User: The target is a type II toxin-antitoxin system VapC family toxin from Nostocales.

Target sequence: MYLLDTNHCTFLIEAEPKVVNHFRELGQVTLATSATVAGELRFMSQNSQQETANFIKIRAFLNRIDIYPIDAETAEVYGDFKSEIIKRFAVKEKSKRQTTKLQEIGIGENDLWIAATALRHSLILVTSDSDFQRMRQVREFSVESWI

Starting minibinder: DDEAESLIAFLAYFFEFFGADDDDDGLEEDLIEAIDYLKQIAKDYPGDPDIVERAKEVIKILSEALEEYRRRRRRRRRR

A model of the two together, with the target as the first chain:
Amino acid sequence: MYLLDTNHCTFLIEAEPKVVNHFRELGQVTLATSATVAGELRFMSQNSQQETANFIKIRAFLNRIDIYPIDAETAEVYGDFKSEIIKRFAVKEKSKRQTTKLQEIGIGENDLWIAATALRHSLILVTSDSDFQRMRQVREFSVESWI
Amino acid sequence: DDEAESLIAFLAYFFEFFGADDDDDGLEEDLIEAIDYLKQIAKDYPGDPDIVERAKEVIKILSEALEEYRRRRRRRRRR
Repeated sequence: MYLLDTNHCTFLIEAEPKVVNHFRELGQVTLATSATVAGELRFMSQNSQQETANFIKIRAFLNRIDIYPIDAETAEVYGDFKSEIIKRFAVKEKSKRQTTKLQEIGIGENDLWIAATALRHSLILVTSDSDFQRMRQVREFSVESWI
Repeated sequence: DDEAESLIAFLAYFFEFFGADDDDDGLEEDLIEAIDYLKQIAKDYPGDPDIVERAKEVIKILSEALEEYRRRRRRRRRR
């Protein structure tokens, strides 16, 4: 099962030929995304009254893929993984690690939630963002790019 | 114009892969709304035969998906 980041959801919604062709070649596969990505897409669908086509596309898309919630088990993975990432990439001084923010390491909170979702459910994360390769130095999970 | 072409392209492939799930309670409503919107596109662009013809092709695809969904729902209700 594939967990799509926001960009890959957008590629499918905009019918990007390379991504659509790759999806066709996979055959019968289950697609998923995270609750945070679904929220971003819902926001985009409400952004303009002149964008009726976007509303139809995004609604149809979100109604037909699995959306993984931020449940207690995912939050547990997120917290543990965040601590490990900070230990790996923050400065060596222990007192400074307690105050280190994820943004100072160059990793976004939304990206960490997506990775935690992929880890919790053993999903293949579909992304081209190199920040996920940095996270894989800490914990292994499957990553593909469809572009 | 670009908005209409984008919607046509998305609908042309997307419901081909997702239009047969009989557990999808919202599928019939979504298909009907998409078909109605495409019919409106065909009416709004009478001087653009490429848009009209592509909209008609996608309407055919979605109508077949809708009929298959209704057929599967009828079989479930008879059980």

All structures and binding outcomes here are computed predictions, not measurements.

Binder E3, in helix 1, rests against target Q50 and A53. Does E3→F bring about stronger binding than the starting baseline?

Model: No, predicted binding weakens. The model cannot place this design reliably, so its contacts are unknown. Glutamate generally suits the exposed start of a helix, and a phenyl ring may find too little shelter there.

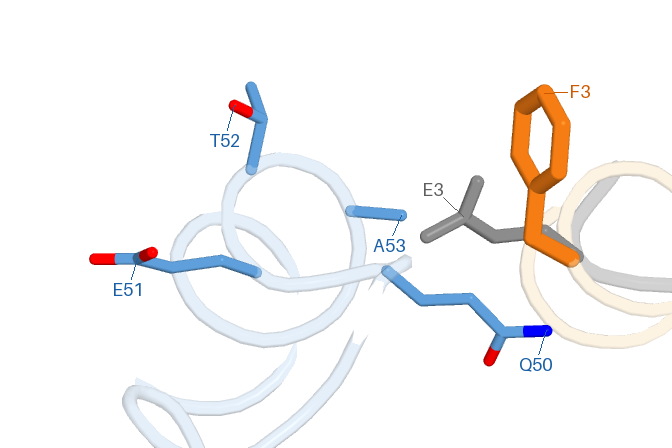
E3→F near target Q50 and A53, with the old side chain gray, the new one orange and target residues blue. The close-ups each come from a single predicted structure, whose polar contacts are dashed; a bond that most other predictions lack is treated as absent in the text.

User: Binder A9, in helix 1, only grazes target A15. Characterise the effect of A9→M on binding.

Model: Unfavourable: predicted binding suffers, and the binding mode becomes uncertain. There may be no pocket for a longer side chain beside that target loop.

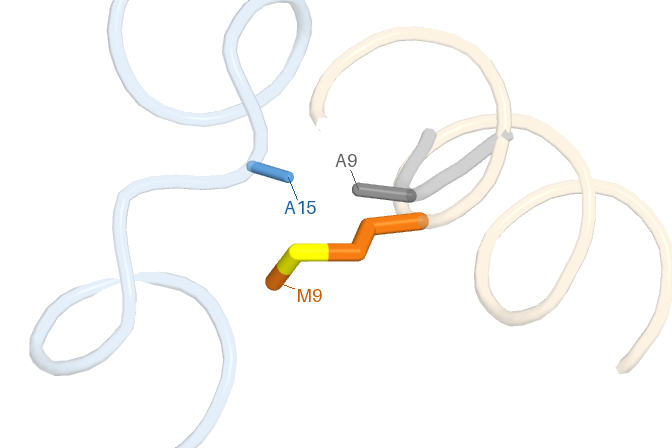
A9→M beside target A15.

User: Binder F10, in helix 1, packs against target I13, K57, A60 and F61. Does F10→R favour binding or disfavour it?

Model: It strongly disfavours it in the prediction, and no dependable arrangement emerges. The likely cause is that a positive charge replaces a ring in a largely nonpolar patch, next to the already positive target K57.

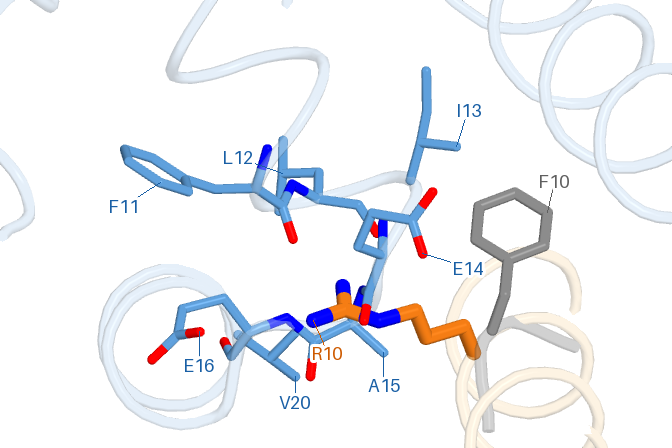
F10→R laid onto the earlier design's pose, with target residues F11 through E16 and V20.

User: Binder F14, in helix 1, lies against target A60, F61 and R64, while D24, in a binder loop, forms a salt bridge with that arginine. Tell me whether the design with F14→M and D24→K gains or loses affinity.

Model: It loses predicted affinity, and its position on the target is unresolved. Methionine lacks the ring's flat face, and lysine could turn attraction to R64 into repulsion. Either edit or both could be responsible.

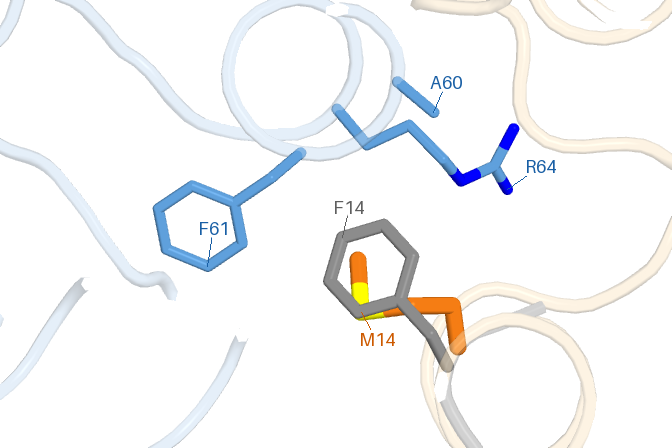
F14→M with target A60, F61 and R64.

User: In binder helix 2, G26 brushes target R64 and E33 pairs with target R59. Do G26→T and E33→D together push affinity up or down?

Model: Up, by a large predicted margin, so both edits enter the baseline. T26 hydrogen-bonds to target N63 and R64 and packs against N63. D33 keeps the salt bridge to R59, and binder E29 now forms one too. Threonine also suits a helix better than flexible glycine does. The gain plausibly comes from this richer polar network, though the edits cannot be credited separately.

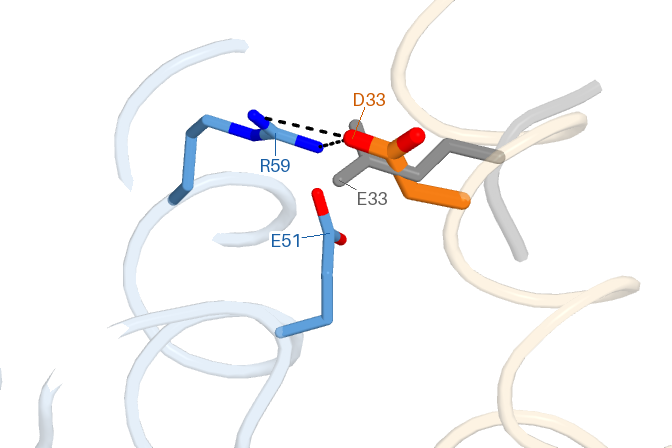
E33→D with target E51 and R59.

User: Binder Y13, in helix 1, hydrogen-bonds to the backbone of target L12 and leans on A15 and V20. Binder K56, in helix 3, has no lasting target contact. Y13→W with K56→E: good idea or bad idea for binding?

Model: Bad idea; predicted binding drops. W13 keeps the hydrogen bond and touches target L12, A15, V20 and F23, while E56 stays clear of the target. The contacts do not explain the loss, which could come from the bulkier ring or the charge reversal.

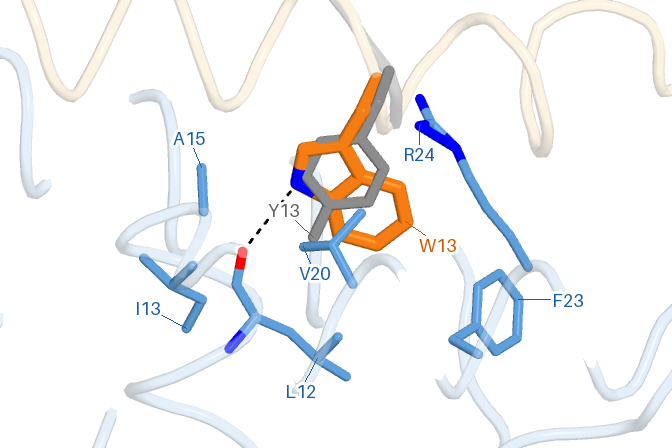
Y13→W among target L12, A15, V20 and F23.

User: Binder E3 now just skims target A53 and N54, and binder I61, in helix 3, makes no steady target contact. Do E3→F and I61→L give stronger binding than the baseline?

Model: No, predicted binding weakens sharply, with no trustworthy placement. An exposed ring or altered packing within the binder might be responsible, but this design cannot separate them.

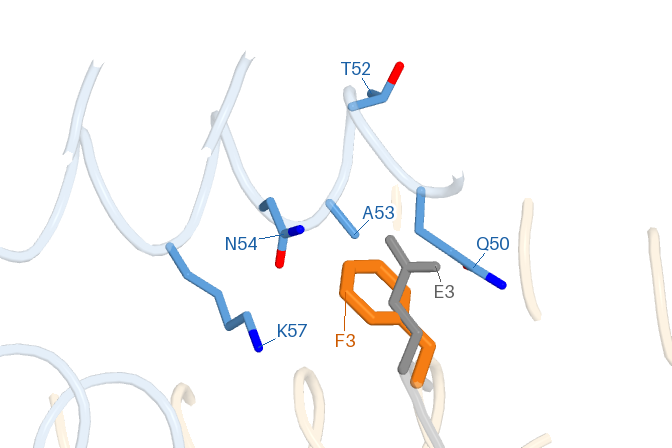
E3→F near target Q50, A53 and N54.

User: Characterise the effect of E3→F alone, again replacing that light contact with target A53 and N54.

Model: Very unfavourable: computed binding suffers badly, and the model again cannot settle on a complex. This edit is enough for a large loss on this baseline, without I61→L.

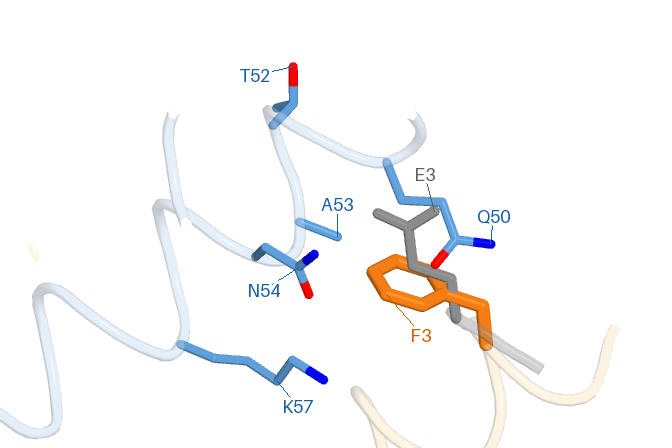
E3→F with target A53, N54 and K57.

User: Binder V58, in helix 3, has no persistent target contact. Does V58→A, combined with E3→F at the fringe of target A53 and N54, favour binding or disfavour it?

Model: The pair strongly disfavours predicted binding and leaves the docking uncertain. Since E3→F does that alone, little can be concluded about V58→A except that it offers no rescue.

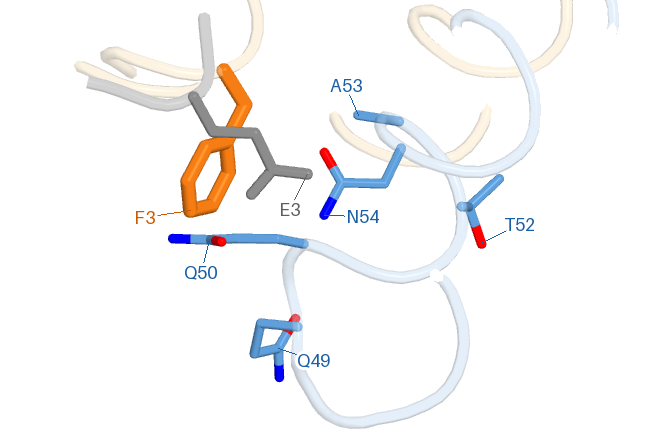
E3→F near target Q49, Q50, A53 and N54.

User: Binder F14 still sits on target A60, F61 and R64. Tell me whether the F14→I design gains or loses affinity.

Model: It loses a great deal of predicted affinity, and no reliable geometry is found. Neither isoleucine nor the earlier methionine is aromatic, which suggests that being nonpolar is insufficient here. A flat ring probably fits better between target F61 and R64.

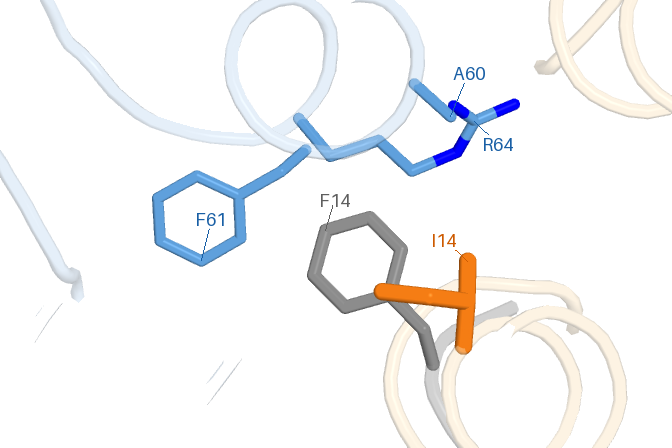
F14→I beside target A60, F61 and R64.

User: Binder A34, in helix 2, makes only glancing contact with target I56. Does A34→S push affinity up or down?

Model: Up, according to the model, and S34 joins the baseline. The serine still only grazes I56. Binder T26 gains a backbone hydrogen bond to target R64 while losing its bond to N63, and binder D30 now packs against target A60. Helix 2 may settle a little differently, since the serine's own contact does not explain the gain.

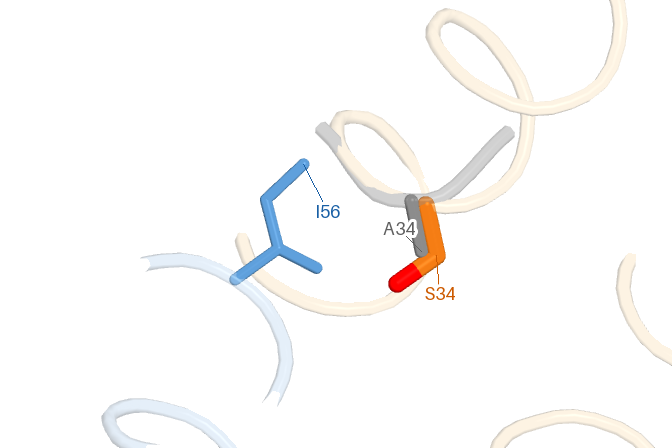
A34→S next to target I56.

User: In this baseline, binder E3 packs against target Q50. E3→F: good idea or bad idea for binding?

Model: Bad idea; modelled binding drops. F3 also rests on Q50, so the edit gives up a charge without finding a new partner. That is probably a poor trade beside a polar loop residue.

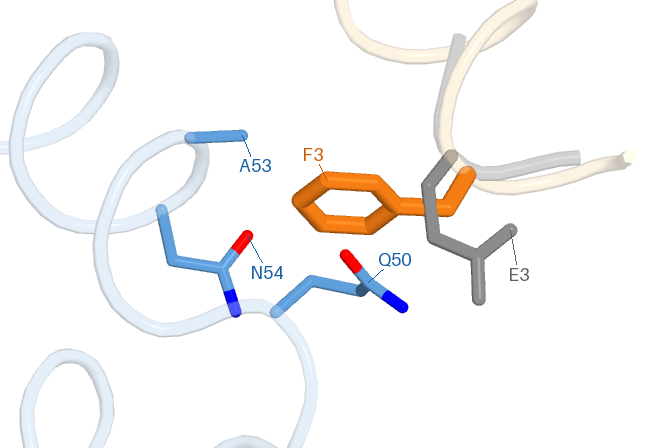
E3→F with target Q50, A53 and N54.

User: Binder F18, in helix 1, packs against target F23 and R64. Does F18→Y bring about stronger binding than the baseline?

Model: No, predicted binding weakens. Y18 keeps R64 but loses F23, and binder F14 loses target A60. New contacts from binder F10 to target L12 and binder Y13 to target F23 apparently do not compensate. The added hydroxyl may fit poorly and nudge the neighbouring rings.

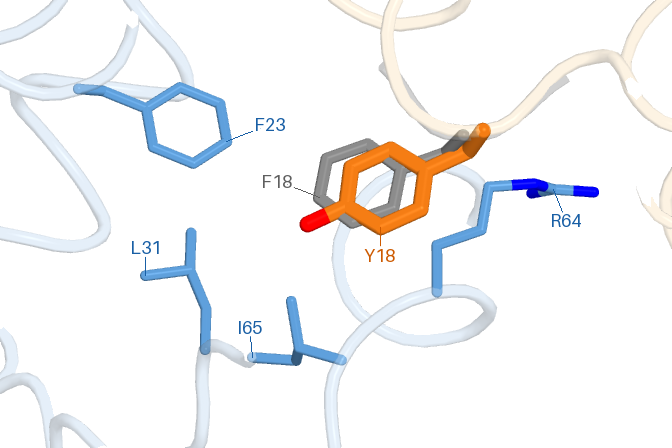
F18→Y among target F23, L31, R64 and I65.

User: Binder Y37, in helix 2, covers target T52, A53 and I56. Characterise the effect of Y37→L on binding.

Model: Favourable: predicted binding improves, and L37 is carried into the baseline. Leucine keeps A53 and I56 but gives up T52. Binder D33 now reaches target I56, binder F10 reaches target L12, and binder S6 trades its hydrogen bond with target K57 for one to the E14 backbone. A smaller aliphatic side chain probably lets the helices sit more snugly.

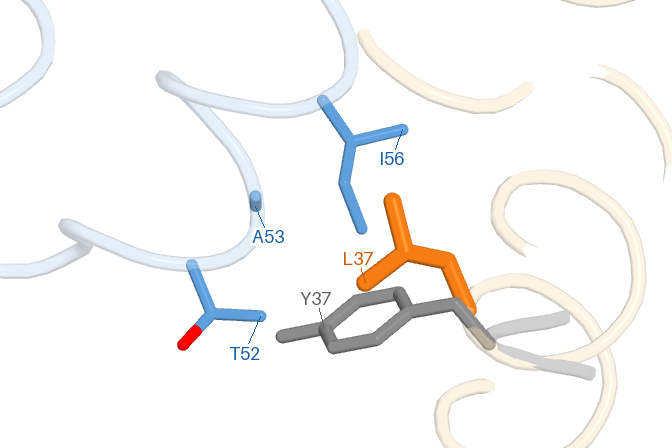
Y37→L with target T52, A53 and I56.

User: Binder L27, in helix 2, has only slight contact with target R64. Does L27→N favour binding or disfavour it?

Model: It strongly disfavours predicted binding. N27 does hydrogen-bond to R64, and binder F18 reaches target L31. However, the salt bridges from binder E16 to target R24 and binder D24 to target R64 disappear, as does binder T26's packing on target N63. Leucine may brace this part of the binder, a role that one new hydrogen bond would not replace.

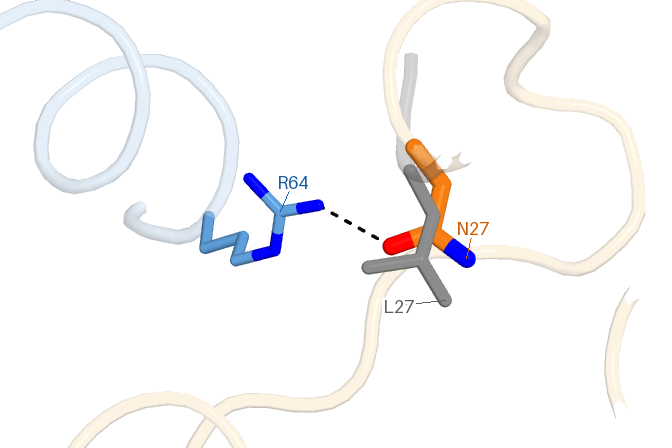
L27→N beside target R64.

User: Binder E3 now hydrogen-bonds to target Q50, and binder A42, in helix 2, has no stable target contact. Tell me whether the design with E3→F and A42→I gains or loses affinity.

Model: Neither; predicted affinity is about unchanged, so the baseline stays. F3 packs against target Q50 and A53, and I42 remains off the interface. That packing may offset the lost hydrogen bond, or A42→I may mask a cost.

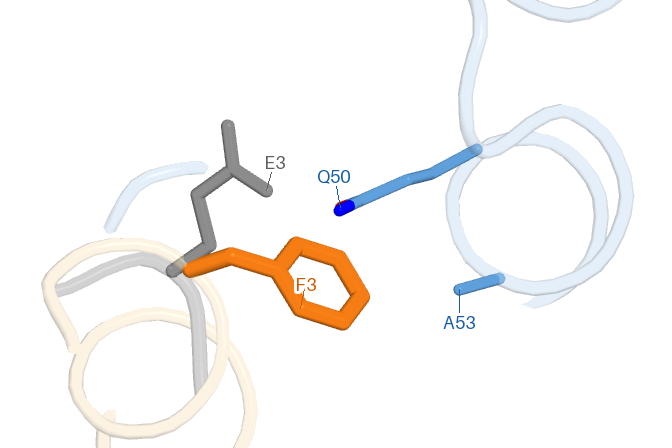
E3→F against target Q50 and A53.

User: Which design is best overall, and what does this target want from a binder?

Model: The best carries G26→T, E33→D, A34→S and Y37→L. It has a confidently modelled interface and is predicted to bind far better than the start.

Final sequence: DDEAESLIAFLAYFFEFFGADDDDDTLEEDLIDSIDLLKQIAKDYPGDPDIVERAKEVIKILSEALEEYRRRRRRRRRR

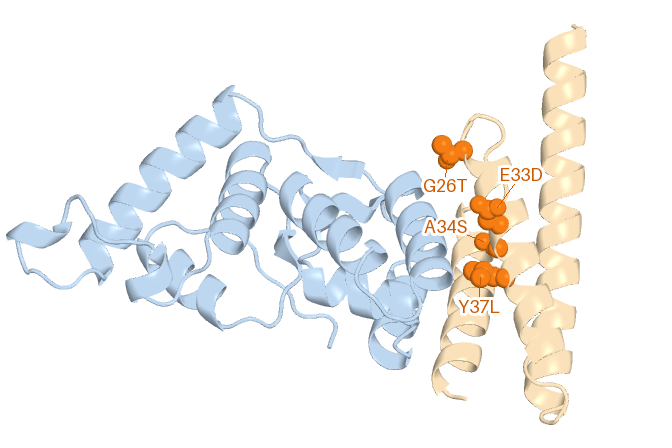
The final complex, with the target pale blue, the binder pale orange and side chains that differ from the start as orange spheres.

The predictions favour an aromatic face on binder helix 1: F10 against target L12, I13 and K57, F14 against A60, F61 and R64, and F18 against F23 and R64. Binder Y13 adds packing and a hydrogen bond to the target L12 backbone. Binder L7, F15 and F17 also pack against the target, although no edit tests them.

Around these rings, the modelled interface pairs acids with the target's arginines: binder E16 with R24, D24 and D30 with R64, and E29, D30 and D33 with R59. The favoured helix 2 has a small hydrogen-bonding threonine at 26, serine at 34, and leucine at 37 against target A53 and I56.

The predictions argue against a positive charge at binder position 10, a non-aromatic side chain at 14, an added hydroxyl at 18, methionine at 9 and asparagine at 27. They also favour keeping glutamate at 3, where phenylalanine never improves a design.